A minibinder against an IS200/IS605 family transposase

The binder covers an exposed β-strand of the target, an IS200/IS605 family transposase from Bacteroidota, together with the loops and helices around it.

Target sequence: MSQTFHKIWLHFIWSTKNHTPLITKDLKTKLIWHIKEYGKENNIYVDTVNGTSNHIHLLSGVLPTQTASYVANLIKGESSNWINNNDFIKPKFAWQGGYGVLSVSPSQVQKVRDYIKNQEEHHRKMTYQEEVEKFMVAYGIQINK

Starting binder: GFILFVEMRGPDGYRVIYADEAKSEEEREELRKELLKILKDIMELDFNDEPTPEEKAEYEKIVKKLQKVAEKHDLKYVDSKSDDPDELAKKLQ

The predicted pose of the binder on its target:
């Protein structure tokens, strides 16, 4: 019998308030490291996090005792306070109030990881619709021609 | 097996759909397509403390789409009716 790792894979998505492009290149680098470190400190495995100037994709392997809402609220709440307390940008930083999350099957984890790692390179020149289409390809969904 | 789970946090609380029984690979692929379109809508919607009537109307459209996907695929649908994550957890038990 193979040992089953108990993690449940979740792909979180949320944006800045009003989709305002608040996440500068310099802030993004610091934010990615901070989210990973804060997750580690709180026993939340953050596998991959990346994004654009106005939104974040986060892939997490969560324990069965951790809910999606727990992870989202903890990470969003702490990171916004951290950004504002450190004056990394001139405007006040805020996330949108909501989020979405989708479970990721074990067979799709690597594809989602790769999709998230490549976010900045694609999103600088992509519309939201194009981003969703790339996301669907990463999930192995055929795009209708 | 794999447990299908989607959760959306909106201005009036949480909406969750999940499969409590296994779905075929073909049905899971169809579900992923439909759910990703809903995720696009989530990324476009701004969930502020006091949503405008237009934001509320857009959120209600997203909720209707989520409910239709759940009905089509015989998934469980949960409306927490509360911003309290503990109330959501009770309803998912």

The binder's first strand pairs with target residues Tyr99 to Ser103. Its first helix lies across target Leu102 and the helix bearing Phe135 and Met136, and the following loop reaches target Lys17 to His19 and Gln96 to Gly98. All structures and binding outcomes here are computed estimates, and none has been measured. Every mutation is in the binder, and each mutant is compared with the template, the best design up to that point.

1. Leu39→Ser and Phe47→Met. Leu39, in the first helix, rests on target Gly100, Leu102 and Phe135, while Phe47, in the loop, lies over target Gly97 and Gly98. Predicted binding goes sharply downward. The mutant has no reliable docked structure. Serine probably leaves a hydrophobic patch uncovered, though losing the ring at 47 may also matter.

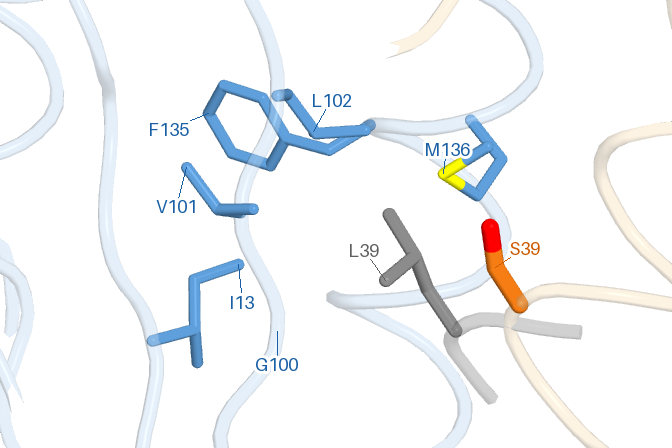
Leu39→Ser near target Gly100, Leu102 and Phe135, with the old side chain gray, the new one orange and target residues blue. Throughout, dashed lines are the polar contacts of just the one model drawn; a bond that most other predictions lack is treated as absent in the text.

2. Phe5→Tyr and Lys37→Asn. Phe5, on the first strand, touches target Leu10 and Ala68 and hydrogen-bonds through its backbone to target Ser103. Lys37, in the helix, has no lasting partner. The consequence is stronger predicted binding, and this mutant becomes the template. Tyr5 keeps the backbone bonds but loses the packing, and Asn37 stays free. Binder Leu39 gains target Val101, and binder Met43 a backbone bond to target Ser15, so the benefit may lie in subtly better seating.

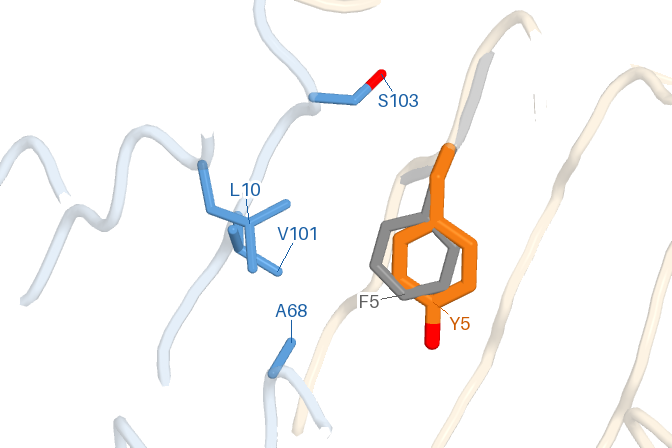
Phe5→Tyr beside target Leu10, Ala68 and Ser103.

3. Glu7→Ala and Asn48→Leu. Glu7, on the first strand, hydrogen-bonds to target Tyr99 and the backbone of target Ser69, besides pairing with target Val101. Asn48, in the loop, leans on target Lys17. The pair greatly weakens predicted affinity. No convincing complex emerges. Alanine can still pair as a strand but cannot make side-chain hydrogen bonds, a plausible cost alongside that of putting leucine next to a lysine.

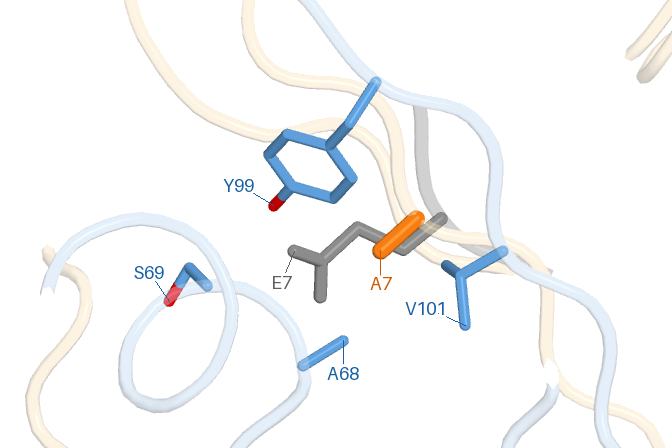
Glu7→Ala among target Ser69, Tyr99 and Val101.

4. Leu39→Trp and Glu44→Tyr. Leu39 sits on target Gly100, Val101 and Leu102, and Glu44, near the helix end, makes a backbone bond to target His19. The modelled verdict on binding is steady, and the template stays. Trp39 additionally reaches target His11, Ile13 and Phe135, while Tyr44 keeps its backbone bond and hydrogen-bonds to target Glu131. There seems to be room for a large hydrophobe at 39, but the added contacts bring no net gain.

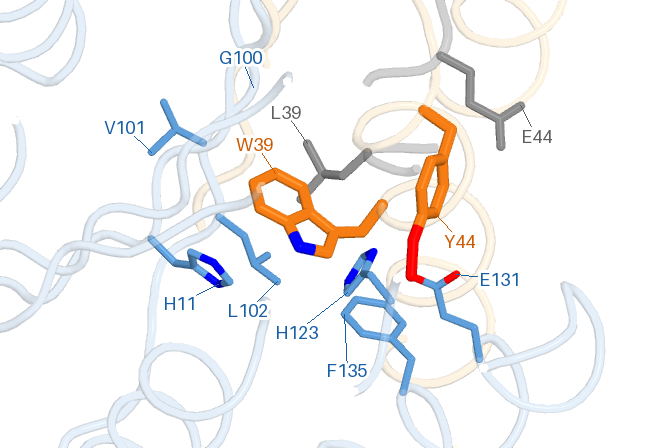
Leu39→Trp and Glu44→Tyr with target His11, Leu102, Glu131 and Phe135.

5. Tyr5→Ile and Pro85→Asn. Tyr5 holds target Ser103 through its backbone, and Pro85, in the third helix, grazes target Ser69. In this mutant, predicted recognition of the target is far poorer than in the template. It cannot be docked with confidence. Neither old side chain makes substantial contact, so the interface offers no clear explanation.

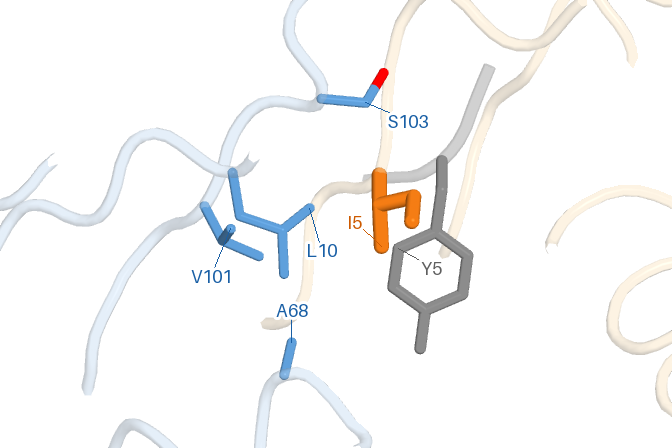
Tyr5→Ile near target Ala68, Val101 and Ser103.

6. Phe47→Leu and Asn48→Glu. These loop residues lie against target Gly97 and Gly98, and target Lys17, respectively. With both mutations introduced, binding is expected to weaken. Leu47 makes no lasting contact, and Glu48 only brushes target Lys17 and Asn18, with no salt bridge. Glycines expose flat backbone, which a ring probably covers better than a branched side chain does.

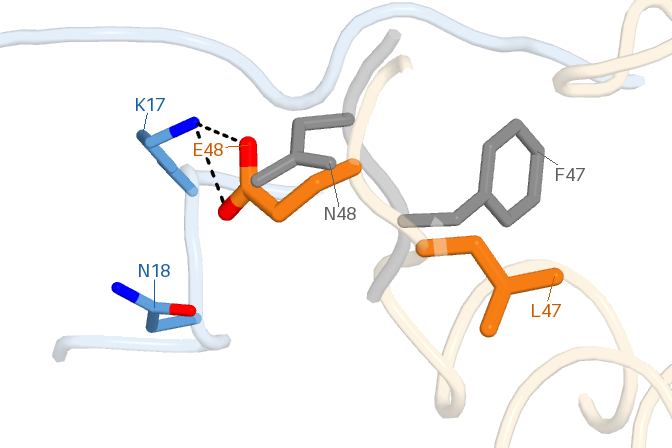
Phe47→Leu and Asn48→Glu by target Lys17 and Asn18, with the old binder laid onto the new pose.

7. Val6→Met and Tyr14→Leu. Val6, on the first strand, touches target Leu102, and Tyr14, on the second, touches target Ser69. The direction of predicted binding is steeply downward. Both replacements keep those partners, but binder Leu39 loses target Gly100 and Val101, and binder Met43 loses target His55. The helix seems to shift, though either mutation could be responsible.

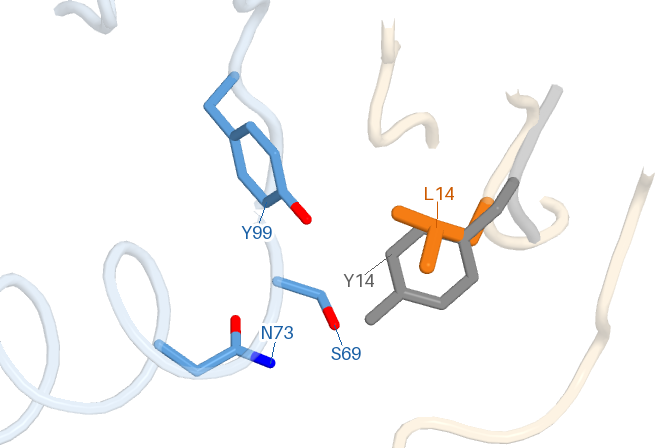
Tyr14→Leu near target Ser69, Asn73 and Tyr99.

8. Glu7→Asp and Lys40→Gln. Glu7 bridges target Ser69 and Tyr99, while Lys40, in the helix, has no steady partner in this template. The result is much weaker computed binding. No dependable pose is found. Aspartate keeps the charge but is one carbon shorter and less suited to strands. Taken with the alanine mutant, this suggests that glutamate's reach matters, although neither mutation was tested alone.

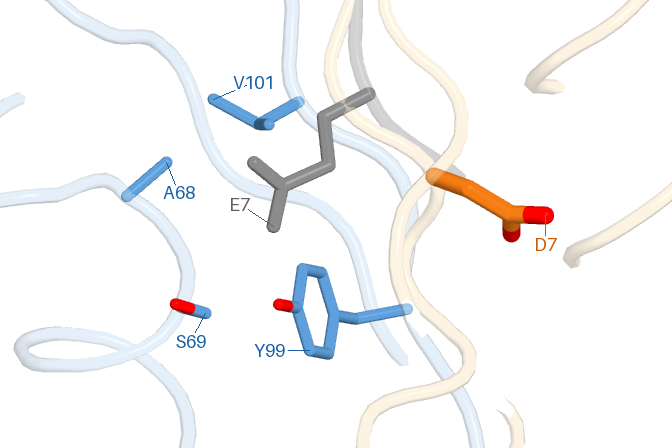
Glu7→Asp near target Ser69, Tyr99 and Val101, with the mutant laid onto the earlier design's pose.

9. Glu29→Ser and Phe47→Asp. Glu29, early in the helix, just reaches target Gln108, and Phe47 covers target Gly97 and Gly98. Together the mutations markedly reduce predicted affinity. Ser29 is free, and Asp47 hydrogen-bonds to the backbone of target Gly98, while binder Met43 loses target Ser15 and His55. A polar bond appears a poor exchange for the ring, in keeping with the methionine and leucine mutants at 47.

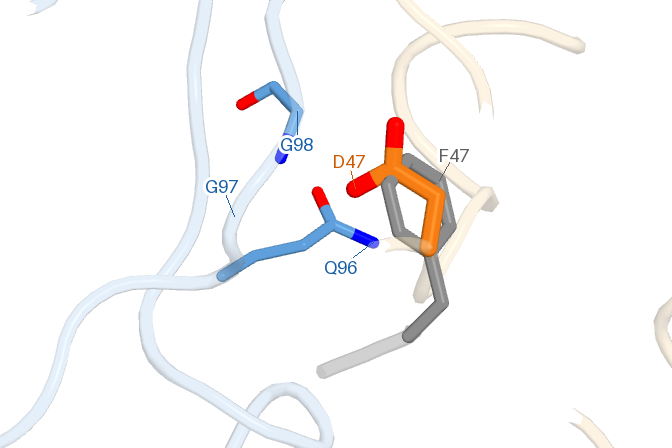
Phe47→Asp against target Gln96, Gly97 and Gly98.

10. Tyr5→Ile and Val6→Ile. Tyr5 pairs with target Ser103, and its neighbor Val6 meets target Leu102. Binding, as modelled, is greatly worsened. The mutant settles into no trustworthy complex. Isoleucine normally suits a strand, and the contacts do not explain the loss. Ile5 has now appeared in two poor mutants, but each carried another mutation.

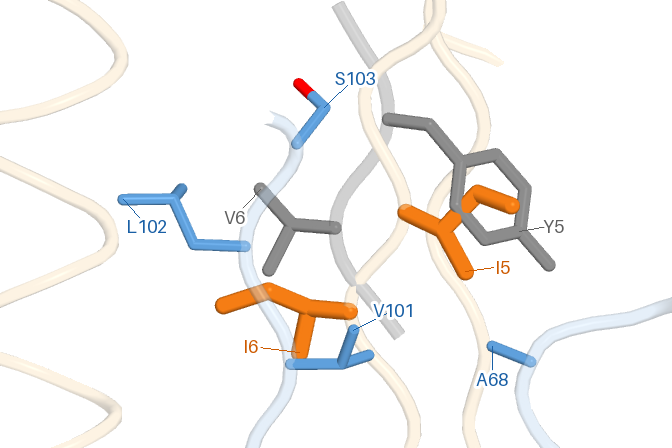
Tyr5→Ile and Val6→Ile along target Val101, Leu102 and Ser103.

11. Lys40→Arg and Asp46→Glu. Lys40 is unengaged, whereas Asp46, in the loop, nestles against target Lys17 and Asn18 and hydrogen-bonds to the latter's backbone. Predicted recognition is poorer than in the template. Arg40 finds no partner, and Glu46 touches only target Asn18, without the hydrogen bond. The shorter acid probably fits this close approach better.

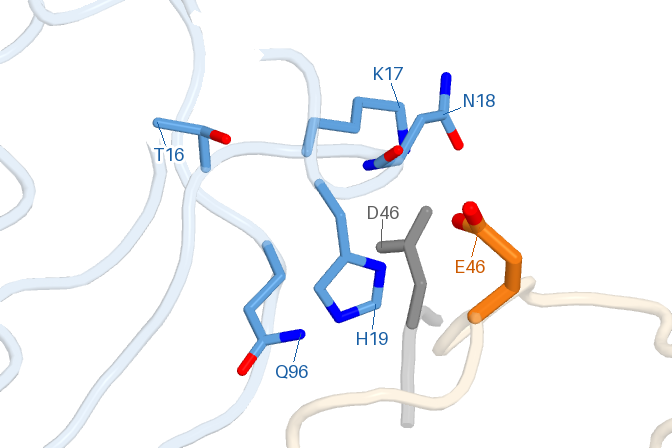
Asp46→Glu beside target Lys17, Asn18 and His19.

12. Arg32→Trp and Met43→Thr. Both lie in the first helix, where Arg32 skims target Gln108 and Met43 packs against target Ile13 and His55. If these mutations are made, binding is predicted to weaken. Trp32 gains target Leu102, Tyr139 and Ile141. Thr43 keeps its backbone bonds and target Ile13 but loses target His55. Shortening residue 43 may cost more than the new ring supplies, though the two effects cannot be separated.

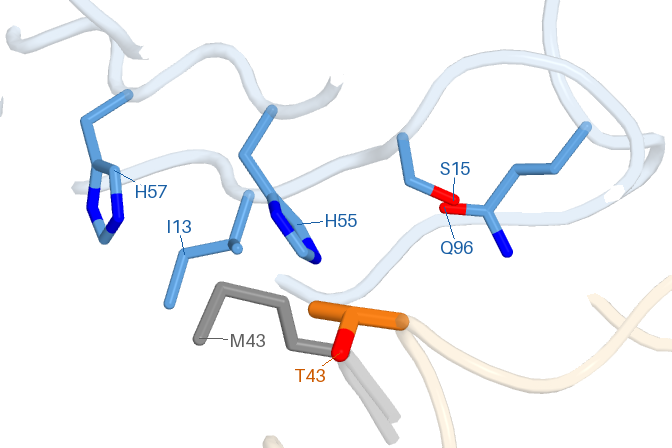
Met43→Thr near target Ile13, Ser15 and His55.

13. Asn37→Lys and Asp46→Gln. Asn37 has no regular contact, and Asp46 holds the target loop at Lys17 and Asn18. Computed binding moves far downward. Lys37 stays free, while Gln46 leaves that loop and only grazes target Gln96. As with glutamate, a longer side chain at 46 loses the backbone hydrogen bond, making it the likelier cause.

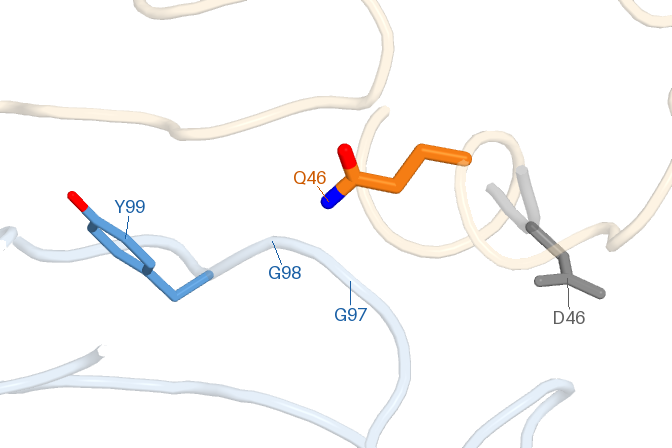
Asp46→Gln with target Gly97, Gly98 and Tyr99, the old binder laid onto the new pose.

14. Tyr5→Trp and Met43→Ser. Tyr5 is backbone-bonded to target Ser103, and Met43 reaches target Ile13 and His55. The predicted consequence is severely weakened binding. No credible docked arrangement results. Serine removes even more nonpolar surface from 43 than threonine does, which fits the larger loss, but the bulk of Trp5 could contribute.

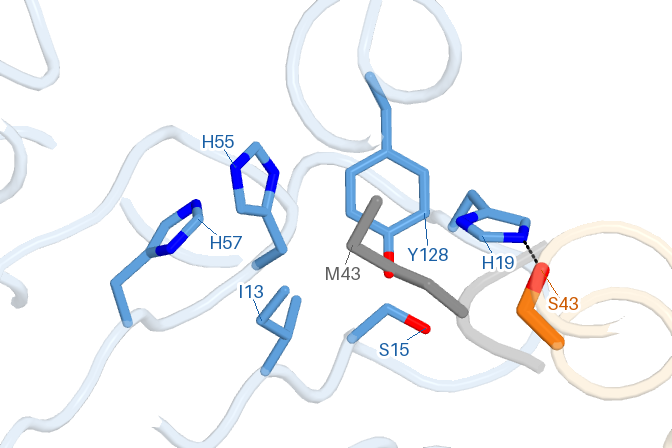
Met43→Ser near target Ile13, His19 and His55.

15. Arg28→Lys and Leu39→Asn. Arg28, early in the helix, lightly touches target Ser105, and Leu39 covers target Gly100 to Leu102. This pair lowers predicted affinity drastically. The mutant's position on the target is uncertain. Asparagine is close to leucine in size, so with serine also faring badly and tryptophan tolerated, hydrophobicity looks like the requirement at 39.

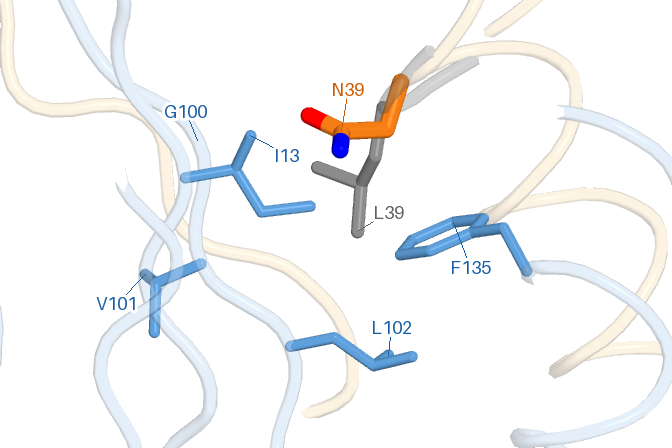
Leu39→Asn near target Ile13, Leu102 and Phe135, with the mutant laid onto the earlier design's pose.

16. Arg32→Tyr and Ile42→Phe. Arg32 makes only glancing contact with target Gln108, and Ile42, late in the helix, touches target Tyr99. Predicted binding is improved, and this mutant becomes the template. Tyr32 lies against target Leu102 and Val112 and hydrogen-bonds to target His11, while Phe42 stays on target Tyr99. Both rings plausibly add buried surface. The tryptophan at 32 also reached target Leu102, but in a mutant lacking Met43.

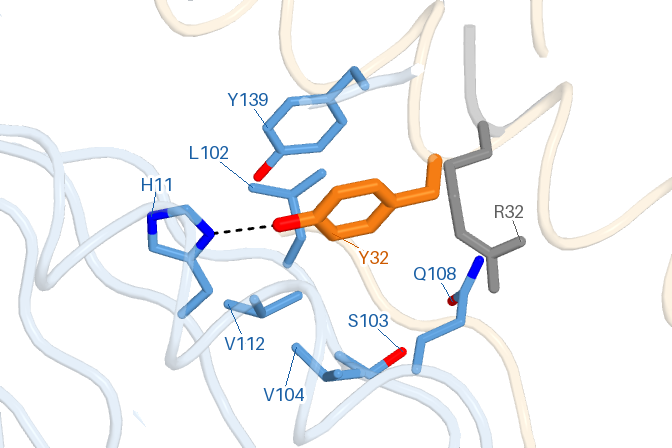
Arg32→Tyr among target His11, Leu102 and Val112.

17. Tyr14→Ser and Arg28→Tyr. Tyr14 rests on target Ser69, and Arg28 brushes target Ser105 and Gln108. The mutant is predicted to recognize the target less well than the template. Tyr28 packs against both its neighbors and hydrogen-bonds to the backbone of target Ser103 and Ser105, but Ser14 loses contact. Both replacements of Tyr14 come in weaker mutants, hinting that its ring matters.

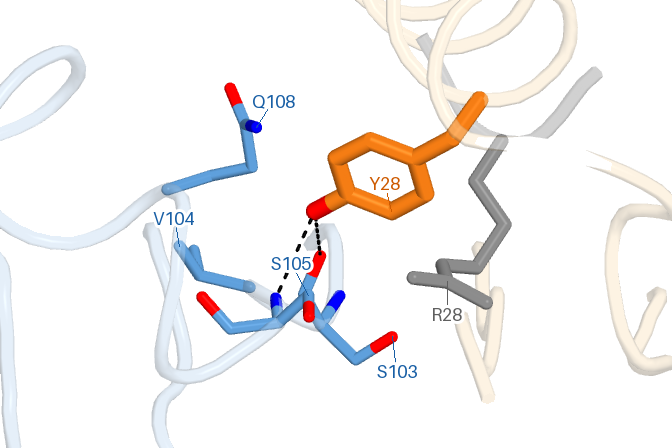
Arg28→Tyr beside target Ser103, Ser105 and Gln108.

18. Val6→Leu and Asn37→Lys. Val6 meets target Leu102, and Asn37 has no steady partner. With these mutations, binding is expected to improve, and the mutant becomes the template. Leu6 stays on target Leu102, and Lys37 now lies along target Val132 and Met136. Binder Tyr32 trades target His11 for the backbone of target Ser103. Methionine and isoleucine at 6 came in much weaker mutants, so leucine's shape may matter. Lys37 made no contact earlier, so its contribution probably depends on context.

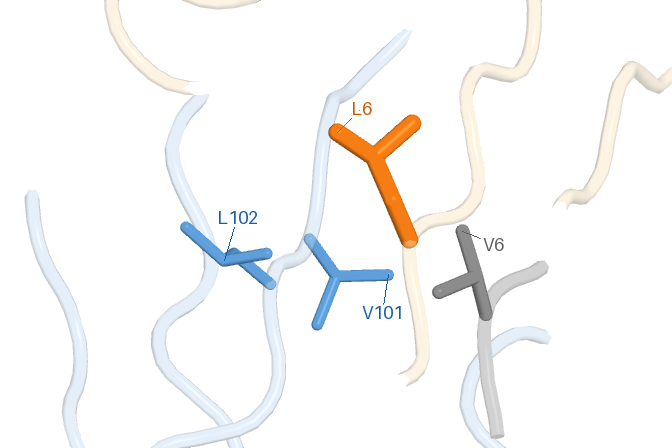
Val6→Leu next to target Val101 and Leu102.

19. Leu4→Gln and Tyr5→Ile. Leu4, on the first strand, grazes target Leu102 and Ser103, and Tyr5 pairs with the latter. Predicted binding moves in neither direction, and the template stays. Ile5 keeps the strand pairing, and Gln4 adds a backbone bond to target Ser103. Isoleucine is therefore tolerated at 5 here, so its earlier losses may reflect the accompanying mutations or the older template.

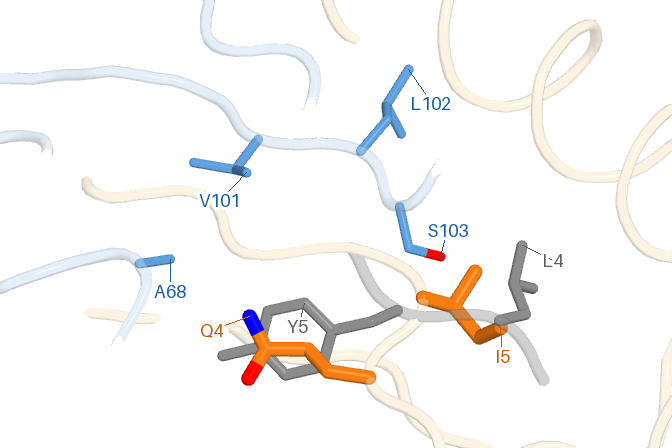
Leu4→Gln and Tyr5→Ile along target Val101, Leu102 and Ser103.

The best design is mutant 18, with a confidently modelled interface and far better predicted binding than the start. It carries Phe5→Tyr, Val6→Leu, Arg32→Tyr and Ile42→Phe, with residue 37 back to lysine.

Final binder: GFILYLEMRGPDGYRVIYADEAKSEEEREELYKELLKILKDFMELDFNDEPTPEEKAEYEKIVKKLQKVAEKHDLKYVDSKSDDPDELAKKLQ

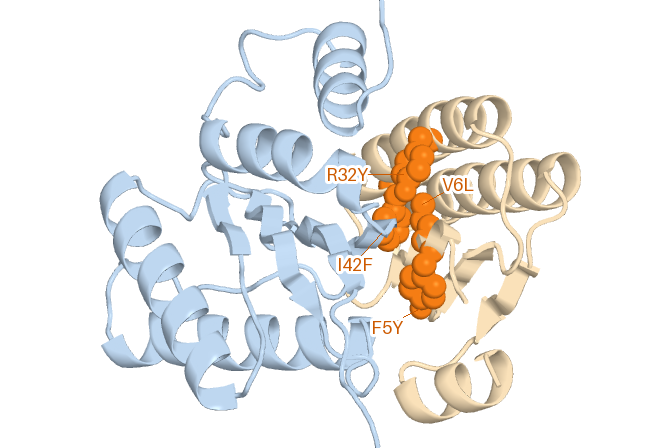
The final complex, with the target pale blue, the binder pale orange and side chains that differ from the start as orange spheres.

The predictions favor a binder that pairs with the target's exposed strand and covers the hydrophobic surface beside it. Since mutations came in pairs, each preference is an inference. Binder positions 5, 7 and 9 supply the backbone pairing, with leucine at 6 against target Leu102, a full-length glutamate at 7 bonding to target Tyr99, and Tyr14 nearby on target Ser69.

In the binder's helix, the models favor rings at 32 and 42, a large hydrophobe at 39 and a long nonpolar side chain at 43. Binder Leu36 and Lys37 cover the target helix around Met136, and binder Lys40 forms a salt bridge with target Glu131. The binder's loop does best with a short aspartate at 46 and phenylalanine at 47.

The changes to avoid are polar residues at 39, shorter ones at 7 or 43, longer ones at 46, and loss of the rings at 14 or 47. Extra contacts elsewhere do not reliably make up for these in the predictions.